# Designing an antibody Fv against a bacterial HIT domain-containing protein

The target is a bacterial HIT domain-containing protein: MSGGNCPFCDLSLMEGQEIVLENSFCRFLMMPQEVLKGSGVIVPIEHRETVFELTPEEWRATQDLLTEAKSLLDREFSPDGYNIGWNAGGTGGQHIPHTHLHVIPRFADEPYAGKGIRHWLKSPDNRRPDSENKLN

The starting Fv, numbered sequentially along each chain: VH: EVQLVESGGGLVQPGGSLRLSCAASGFTDNNYHIHWVRQAPGKGLEWVAKIHMRVGVGYYADSVKGRFTISADTSKNTAYLQMNSLRAEDTAVYYCSREPKYLRWFSLAYWGQGTLVTVSS VL: DIQMTQSPSSLSASVGDRVTITCRASQDIMDGLAWYQQKPGKAPKLLIYSADNLQSGVPSRFSGSRSGTDFTLTISSLQPEDFATYYCQQNYDYRSSTFGQGTKVEIK

Computed backbone of the complex, before any changes:
């Protein structure tokens, strides 16, 4: 079952989205970005809802394409580091139900340089209600 | 019009080295692969290597891994095949080729006319 | 590597004959197969891509089909210019593509 309203299955649904790299199983997609310049996503060509549904071939193809994306981004943007990861499920922040691996180049001159993907999640304001069983 | 021109073929002794060039013209961008395909005299086609011209990452057939290196010079729209430790079985016409953009299942739509490499004592 | 077994290795045919050439893949390759024609002293020419899509400028007498791991190139009515060697190529494995060994189509 394909995602009929999926912007990663029908690339025309998201204006400005481009296929930057592709292999037989995956695509590296980018859109113009102001704050996180050079950021993109690696997606399977087949519609898989979460990363846990990737086939072994799609996993290998994701790894290959991540290597290629890093080489490309190193050459074109010269980043100082990367954040790389999936959001899986709505609670994890996945807003498009077609799995996508974020590839986010980071730069030493960012105001938030050195702050990783857990930084904002660790805020005391993110504490679960009734979490008395948690230590400190 | 897309054109591919190979050069650098010639006679070389076993154990020697040779560098082939594939000059490409008529492209609107560099987001494609250049492939090398060879054909020994009287034999079939053998895929050898490819490189993504924008990214610079290459892939190789097992028969040439460790001996051949493919590279790209984006400023000249040229791919290179550095062939080291050459053997008699590397004797072939070497074609460069290009896939069309945006195909899931690539195919080799553009071909040069080939350059002959002869490895002989 | 994915093995591509092409058959027959050669055939003799007359102008007007229907010609069928087969490639079998050693594993599932989906539609990741192309067909090429090569004449002596010339570079190969792409005929069919993605198993059954006719390349621009190729006559409609050429067609491709797939049944599982078996792929077929058909020439519905052989013409004088069709005497050549034909190759299949799997491109399912983007890391290491392979060709079949070829089929020579000769004048009977």
């Amino acid at each position: 079952m394909s995602g009929g309203n999926c912007p990663f299955c029908d690339l025309s649904l998201m204006e400005g989205q481009e296929i930057v790299l592709e292999n037989s199983f995956c695509r590296f997609l980018m859109m113009p970005q102001e704050v996180l310049k050079g950021s993109g996503v690696i997606v399977p060509i087949e519609h898989r809802e979460t990363v846990f549904e990737l086939t072994p071939e799609e996993w290998r193809a994701t790894q290959d394409l991540l290597t290629e994306a890093k080489s490309l981004l190193d050459r074109e943007f010269s980043p100082d580091g990367y954040n790389i990861g999936w959001n899986a499920g709505g609670t994890g922040g996945q807003h498009i139900p077609h799995t996508h691996l974020h590839v986010i180049p980071r730069f030493a001159d960012e105001p938030y340089a050195g702050k990783g993907i857990r930084h904002w999640l660790k805020s005391p304001d993110n504490r679960r209600p009734d979490s008395e069983n948690k230590l400190n | 019009e897309v054109q591919l021109v190979e050069s650098g073929g010639g006679l070389v002794q076993p154990g020697g080295s040779l560098r082939l060039s594939c000059a490409a013209s008529g492209f609107t961008d560099n987001n494609y692969h250049i492939h090398w395909v060879r054909q020994a005299p009287g034999k079939g086609l053998e895929w050898v290597a490819k490189i993504h011209m924008r990214v610079g990452v290459g892939y190789y057939a097992d028969s040439v891994k460790g001996r051949f290196t493919i590279s790209a010079d984006t400023s000249k729209n040229t791919a290179y095949l550095q062939m080291n430790s050459l053997r008699a079985e590397d004797t072939a016409v070497y074609y460069c080729s290009r896939e069309p953009k945006y195909l899931r299942w690539f195919s080799l739509a553009y071909w040069g006319q080939g350059t002959l490499v002869t490895v002989s004592s | 590597d994915i093995q591509m077994t092409q058959s027959p290795s050669s055939l003799s045919a007359s102008v007007g004959d229907r010609v069928t050439i087969t490639c079998r893949a050693s594993q599932d390759i989906m539609d990741g197969l192309a067909w090429y024609q090569q004449k002596p002293g010339k570079a190969p020419k792409l005929l069919i891509y993605s198993a059954d899509n006719l390349q621009s400028g190729v006559p409609s007498r050429f067609s491709g089909s797939r049944s599982g791991t078996d792929f077929t190139l058909t020439i519905s009515s052989l013409q004088p210019e069709d005497f050549a060697t034909y190759y299949c190529q799997q491109n399912y494995d983007y890391r290491s593509s392979t060709f079949g060994q070829g089929t020579k189509v000769e004048i009977k």

Nothing here comes from measurement; every structure and every effect on binding is predicted.

## The CDR3 loops and the surface around target F25 and D64

The first variant is H:R54P + H:P100E + L:Y94F + L:R95S (H: and L: mark the binder's heavy and light chains; target residues have no prefix). Predicted direction for binding: sharply downward. In the parent, the best design so far, H:R54 forms a salt bridge with E76, while D64 takes a hydrogen bond from L:Y94 and a salt bridge from L:R95. The substitutions remove all these polar groups, but the variant has no reliable pose, and no single change can be blamed.

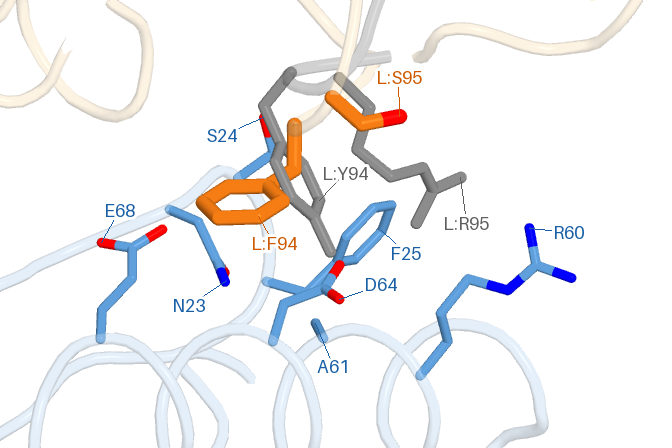
L:Y94F + L:R95S overlaid on the parent's pose, with old side chains gray, new ones orange, and target residues including F25, R60 and D64 blue. Here and below, any dashes link polar atoms that lie close in one sampled model; the discussion ignores those that don't recur across predictions.

The binder is next changed by H:R104H + L:N91S. What follows for predicted binding is severe impairment. H:R104 pairs with E46, lies against S24 and I45, and hydrogen-bonds to the S24 backbone, whereas L:N91 only grazes S24. The variant cannot be placed with confidence, but a shorter, mostly neutral histidine probably cannot replace that salt bridge.

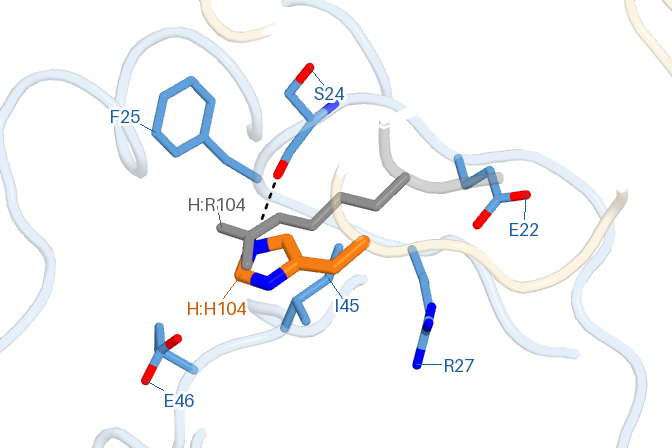
H:R104H beside target S24, I45 and E46.

L:Y94M + L:R95M appears to impair predicted binding greatly. The parent's tyrosine rests on N23, F25 and A61, and both original side chains bond to D64. No dependable pose emerges, plausibly because methionines give that carboxylate no good polar partner.

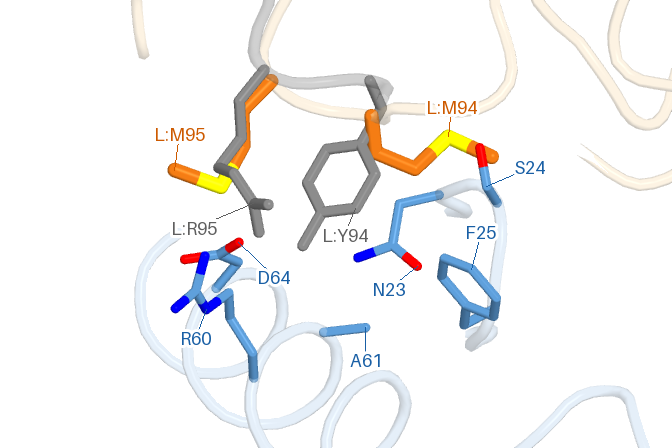
L:Y94M + L:R95M overlaid on the parent's pose near target F25, R60 and D64.

H:K101R + L:Y94T, within the CDR3 loops, strongly disfavors modelled binding. H:K101 has no stable target contact, so losing the tyrosine's broad packing is the tempting explanation. With the variant's placement uncertain, however, the contacts cannot establish the cause.

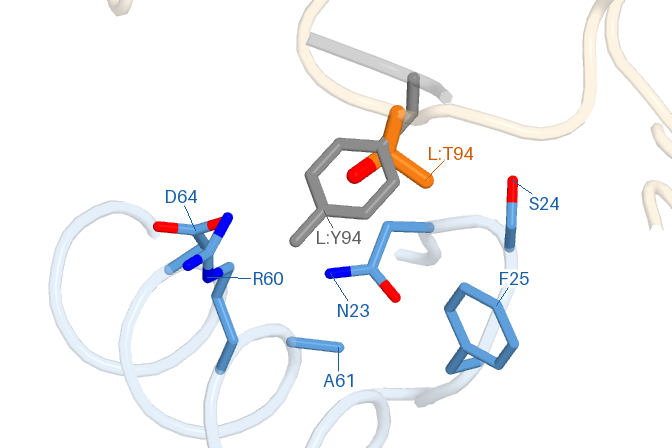
L:Y94T overlaid on the parent's pose near target N23, F25, A61 and D64.

For H:R104L + L:R95S against the parent, the computed outcome is strongly negative for binding. The arginines that pair with E46 and D64 are both gone, and no clear pose remains. This second failure without H:R104 suggests that its charge matters, though neither variant isolates it. The starting design is still the parent.

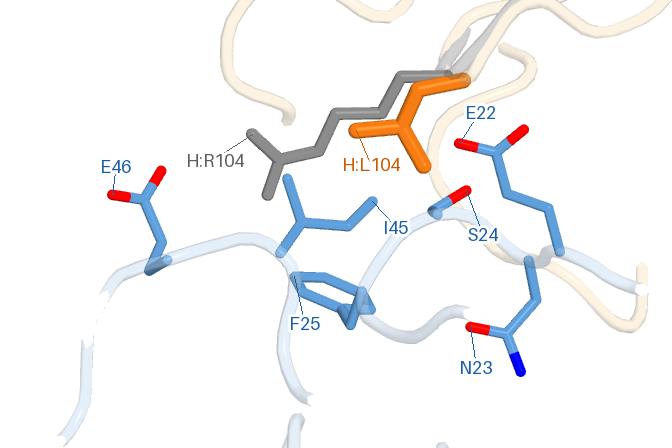
H:R104L overlaid on the parent's pose near target S24, I45 and E46.

## The heavy-chain loops at the target's helix and strand

Under H:I34L + H:R54Y + H:K101R + L:Y92F, predicted affinity moves upward, and this variant becomes the parent. In CDR-H2, H:Y54 trades the salt bridge with E76 for a hydrogen bond, keeps the backbone bond to R75, and extends its packing from L72 to R75 and E76. An aromatic ring may suit these long helical side chains better than another positive charge beside R75.

L:F92 stays on F25 and adds a backbone hydrogen bond to S24, while H:V55 loses its backbone bond to S71. H:L34 and H:R101 make no stable contact here. Credit belongs to the set as a whole.

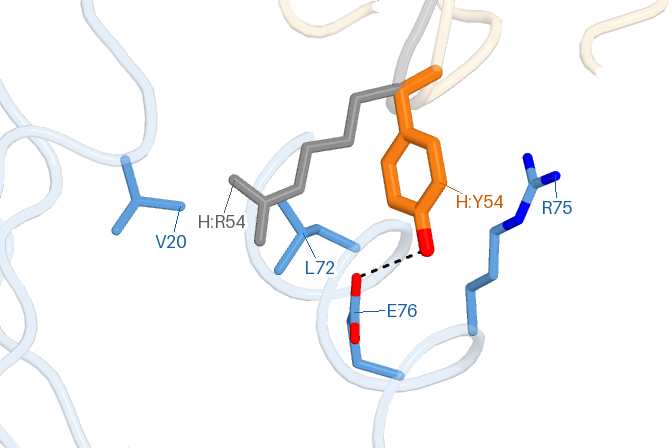
H:R54Y beside target L72, R75 and E76.

Next comes H:Y102L + H:L103M. Predicted direction for binding: upward, and both are carried forward. Where H:Y102 only brushes E22, leucine settles against L21 and E22 on the target's strand, perhaps because the smaller side chain fits more closely. H:M103 remains as marginal at E22 as the leucine it replaces.

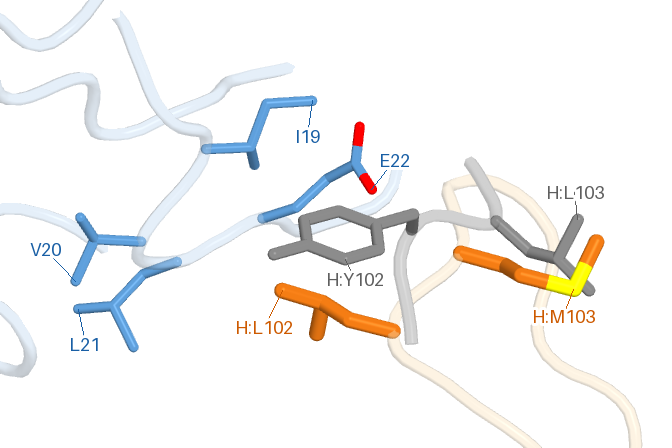
H:Y102L + H:L103M beside target I19, V20, L21 and E22.

## CDR-L3, its heavy-chain neighbors and the helix face

The binder is changed by H:M103G + L:Y94T. What follows for predicted binding is enhancement, giving a new parent. L:T94 gives up the tyrosine's contacts with S24 and F25 and its bond to the A61 backbone, but still touches N23 and A61 and hydrogen-bonds to D64. H:G103 has no lasting contact. Elsewhere, H:H33 and H:H52 engage E68 and H:V55 regains its bond to S71, while H:L102 leaves the strand and H:R104 loses its packing against S24.

This design contains H:K101R + L:Y94T, the very pair that fares badly in the starting sequence. Context evidently matters, and glycine's flexibility may help the loops resettle around the smaller threonine.

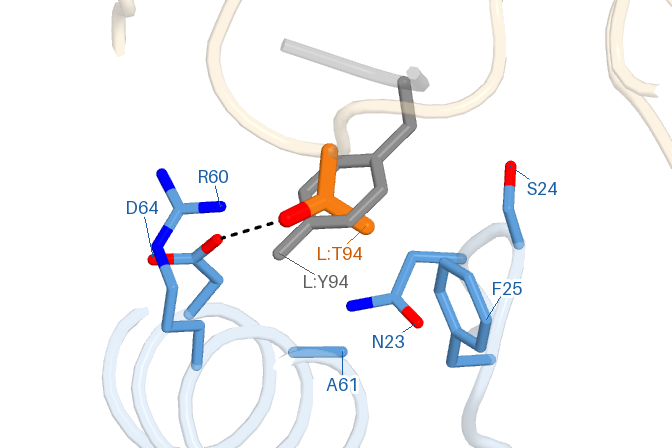
L:Y94T beside target N23, A61 and D64.

H:V55I + L:M30F appears to impair predicted binding severely, so the parent stays. Isoleucine still lies against E68 and L72, but the backbone bond to S71 disappears, as do the contacts of H:H52 with E68, H:Y59 with D64 and H:T74 with R75. The extra bulk may push CDR-H2 away from the helix. L:F30, which skims E57 where methionine skims F25, could also contribute.

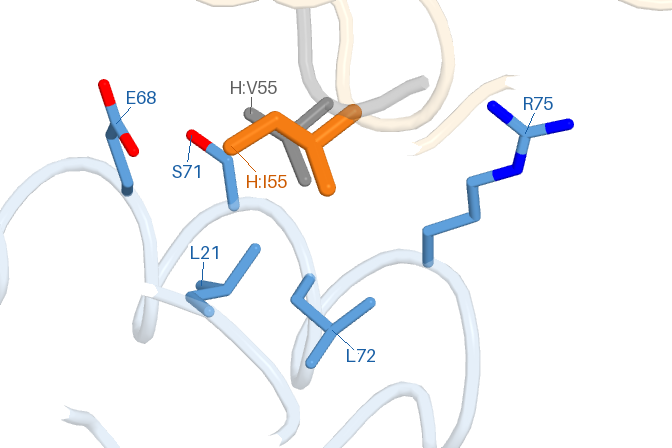
H:V55I beside target E68, S71 and L72.

H:W105Y + L:R95S, within the CDR3 loops, favors modelled binding, and both are kept. H:Y105 covers S24 and F25 as tryptophan does. L:S95 exchanges the salt bridge with D64 and a hydrogen bond to Q63 for a backbone bond to D64. It also removes a positive charge next to R60, which may repay those losses. H:R104 now rests on S24 again, and L:M30 on F25, although H:T74 loses its bond to R75. The earlier failures containing L:R95S may thus reflect its companions or the different parent.

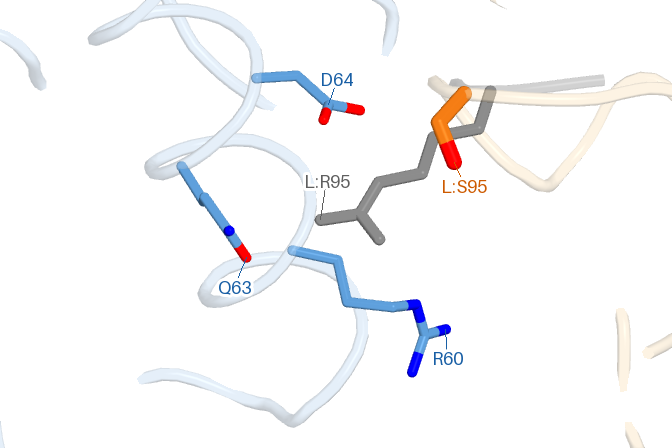
L:R95S beside target R60, Q63 and D64.

For H:F106M + L:T94S against the parent, the computed outcome is strongly negative for binding, and neither is kept. Serine reproduces threonine's contacts, whereas H:M106 loses the phenylalanine's hold on E22, N23 and S24. H:R101, which in this parent pairs with E22 and bonds to the N23 backbone, lets go too, as does H:V55 at S71. New contacts with I45 and S24 do not compensate. The ring of H:F106 probably helps seat CDR-H3.

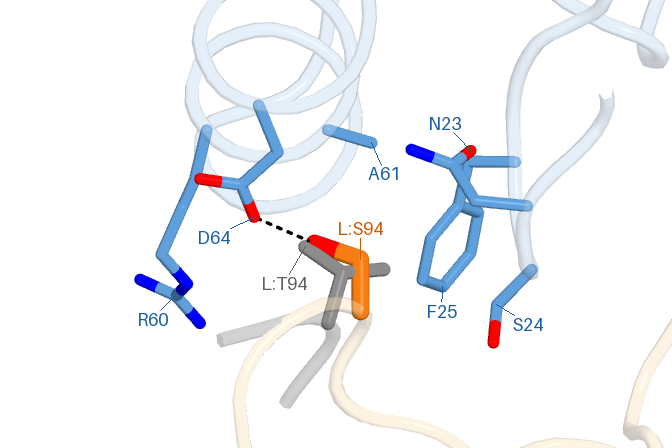
L:T94S beside target N23, A61 and D64.

## The polar contacts around target D64 and E68

Under H:H52N + H:Y54P + L:M30F + L:T94E, predicted affinity moves steeply downward, and the parent stands. The variant has no trustworthy pose, so we reason from the parent. Glutamate would put a negative charge beside D64, proline would remove the ring lying on L72 and R75, and asparagine might lose histidine's fit against L21 and E68. L:M30F also alters a contact with F25.

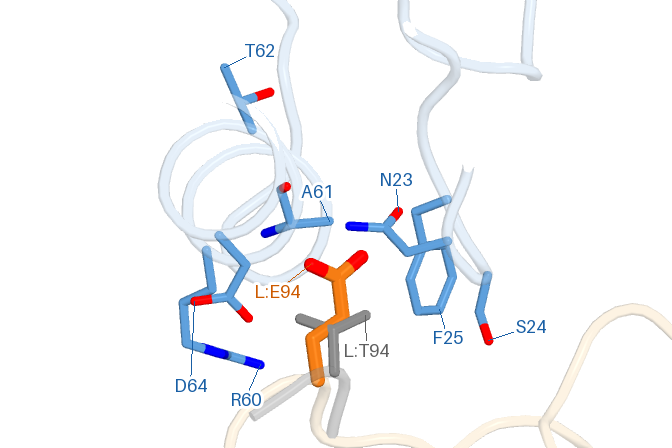
L:T94E overlaid on the parent's pose near target N23, R60, A61 and D64.

Now take H:H33Y + L:S95N. Predicted direction for binding: downward, so the pair is dropped. H:Y33 keeps the hydrogen bond to E68 and adds packing there, but L:N95 loses the backbone bond to D64 and only grazes that residue and R60. The lost bond may outweigh the added packing.

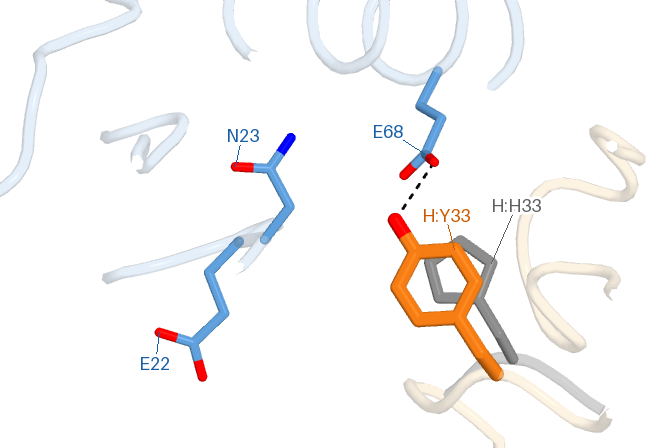
H:H33Y beside target E22, N23 and E68.

The binder is changed by H:N31I + H:V57A + L:M30F + L:T94L. What follows for predicted binding is severe impairment, and the parent is retained. Isoleucine and leucine cannot supply the side-chain hydrogen bonds that H:N31 makes to the V20 backbone and L:T94 makes to D64. Alanine offers less surface to T67 and E68, and the L:M30 contact with F25 is again altered. No reliable pose is available to separate these possibilities.

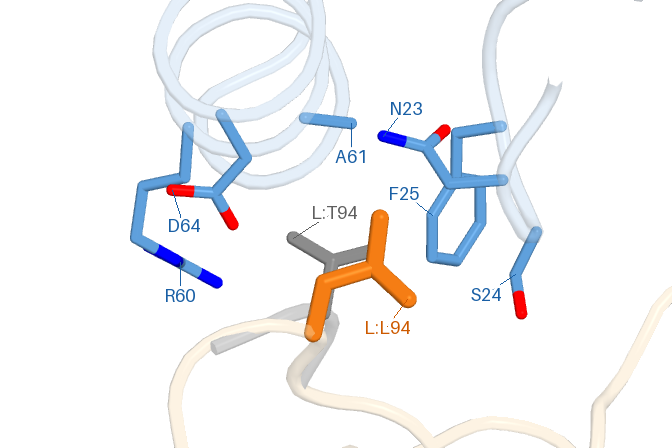
L:T94L overlaid on the parent's pose near target N23, A61 and D64.

## The whole interface

The best design is the parent established by H:W105Y + L:R95S. Relative to the start it carries H:I34L + H:R54Y + H:K101R + H:Y102L + H:L103G + H:W105Y + L:Y92F + L:Y94T + L:R95S. Its interface is modelled with confidence, and it is predicted to bind far better.

Its sequence: VH: EVQLVESGGGLVQPGGSLRLSCAASGFTDNNYHLHWVRQAPGKGLEWVAKIHMYVGVGYYADSVKGRFTISADTSKNTAYLQMNSLRAEDTAVYYCSREPRLGRYFSLAYWGQGTLVTVSS VL: DIQMTQSPSSLSASVGDRVTITCRASQDIMDGLAWYQQKPGKAPKLLIYSADNLQSGVPSRFSGSRSGTDFTLTISSLQPEDFATYYCQQNFDTSSSTFGQGTKVEIK

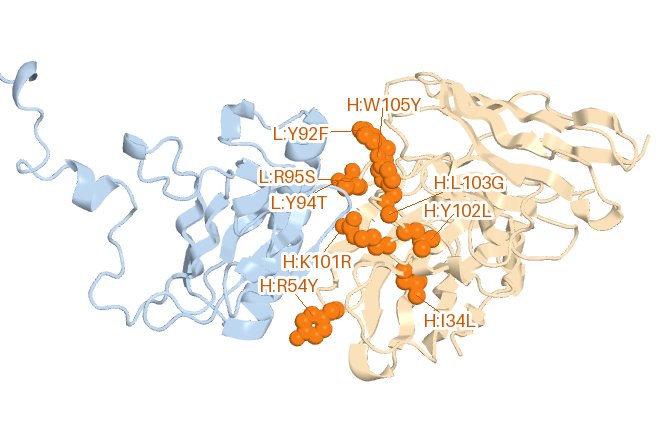
The final complex, with the target pale blue, the binder pale orange, and side chains that differ from the start as orange spheres.

Along the target's helix, the predictions favor neutral hydrogen-bonding partners for the acidic residues: L:T94 and the backbone of L:S95 for D64, H:H33 and H:Y59 for E68, and H:Y54 for E76. The ring of H:Y54, together with H:H52 and the compact valines H:V55 and H:V57, supplies the packing.

At the target's strand and loops, they favor arginines at H:R101 and H:R104 for E22 and E46, and the amide of H:N31 for the V20 backbone. The aromatic H:Y105, H:F106 and L:F92 cover the stretch from E22 to F25, helped by L:M30.

The predictions argue against losing the charge of H:R104 or the ring of H:F106, enlarging H:V55 or L:M30, replacing H:Y54 with proline, and replacing L:T94 with a nonpolar or acidic residue. Each of these preferences is inferred from substitutions made in combination, and may shift with the surrounding loops.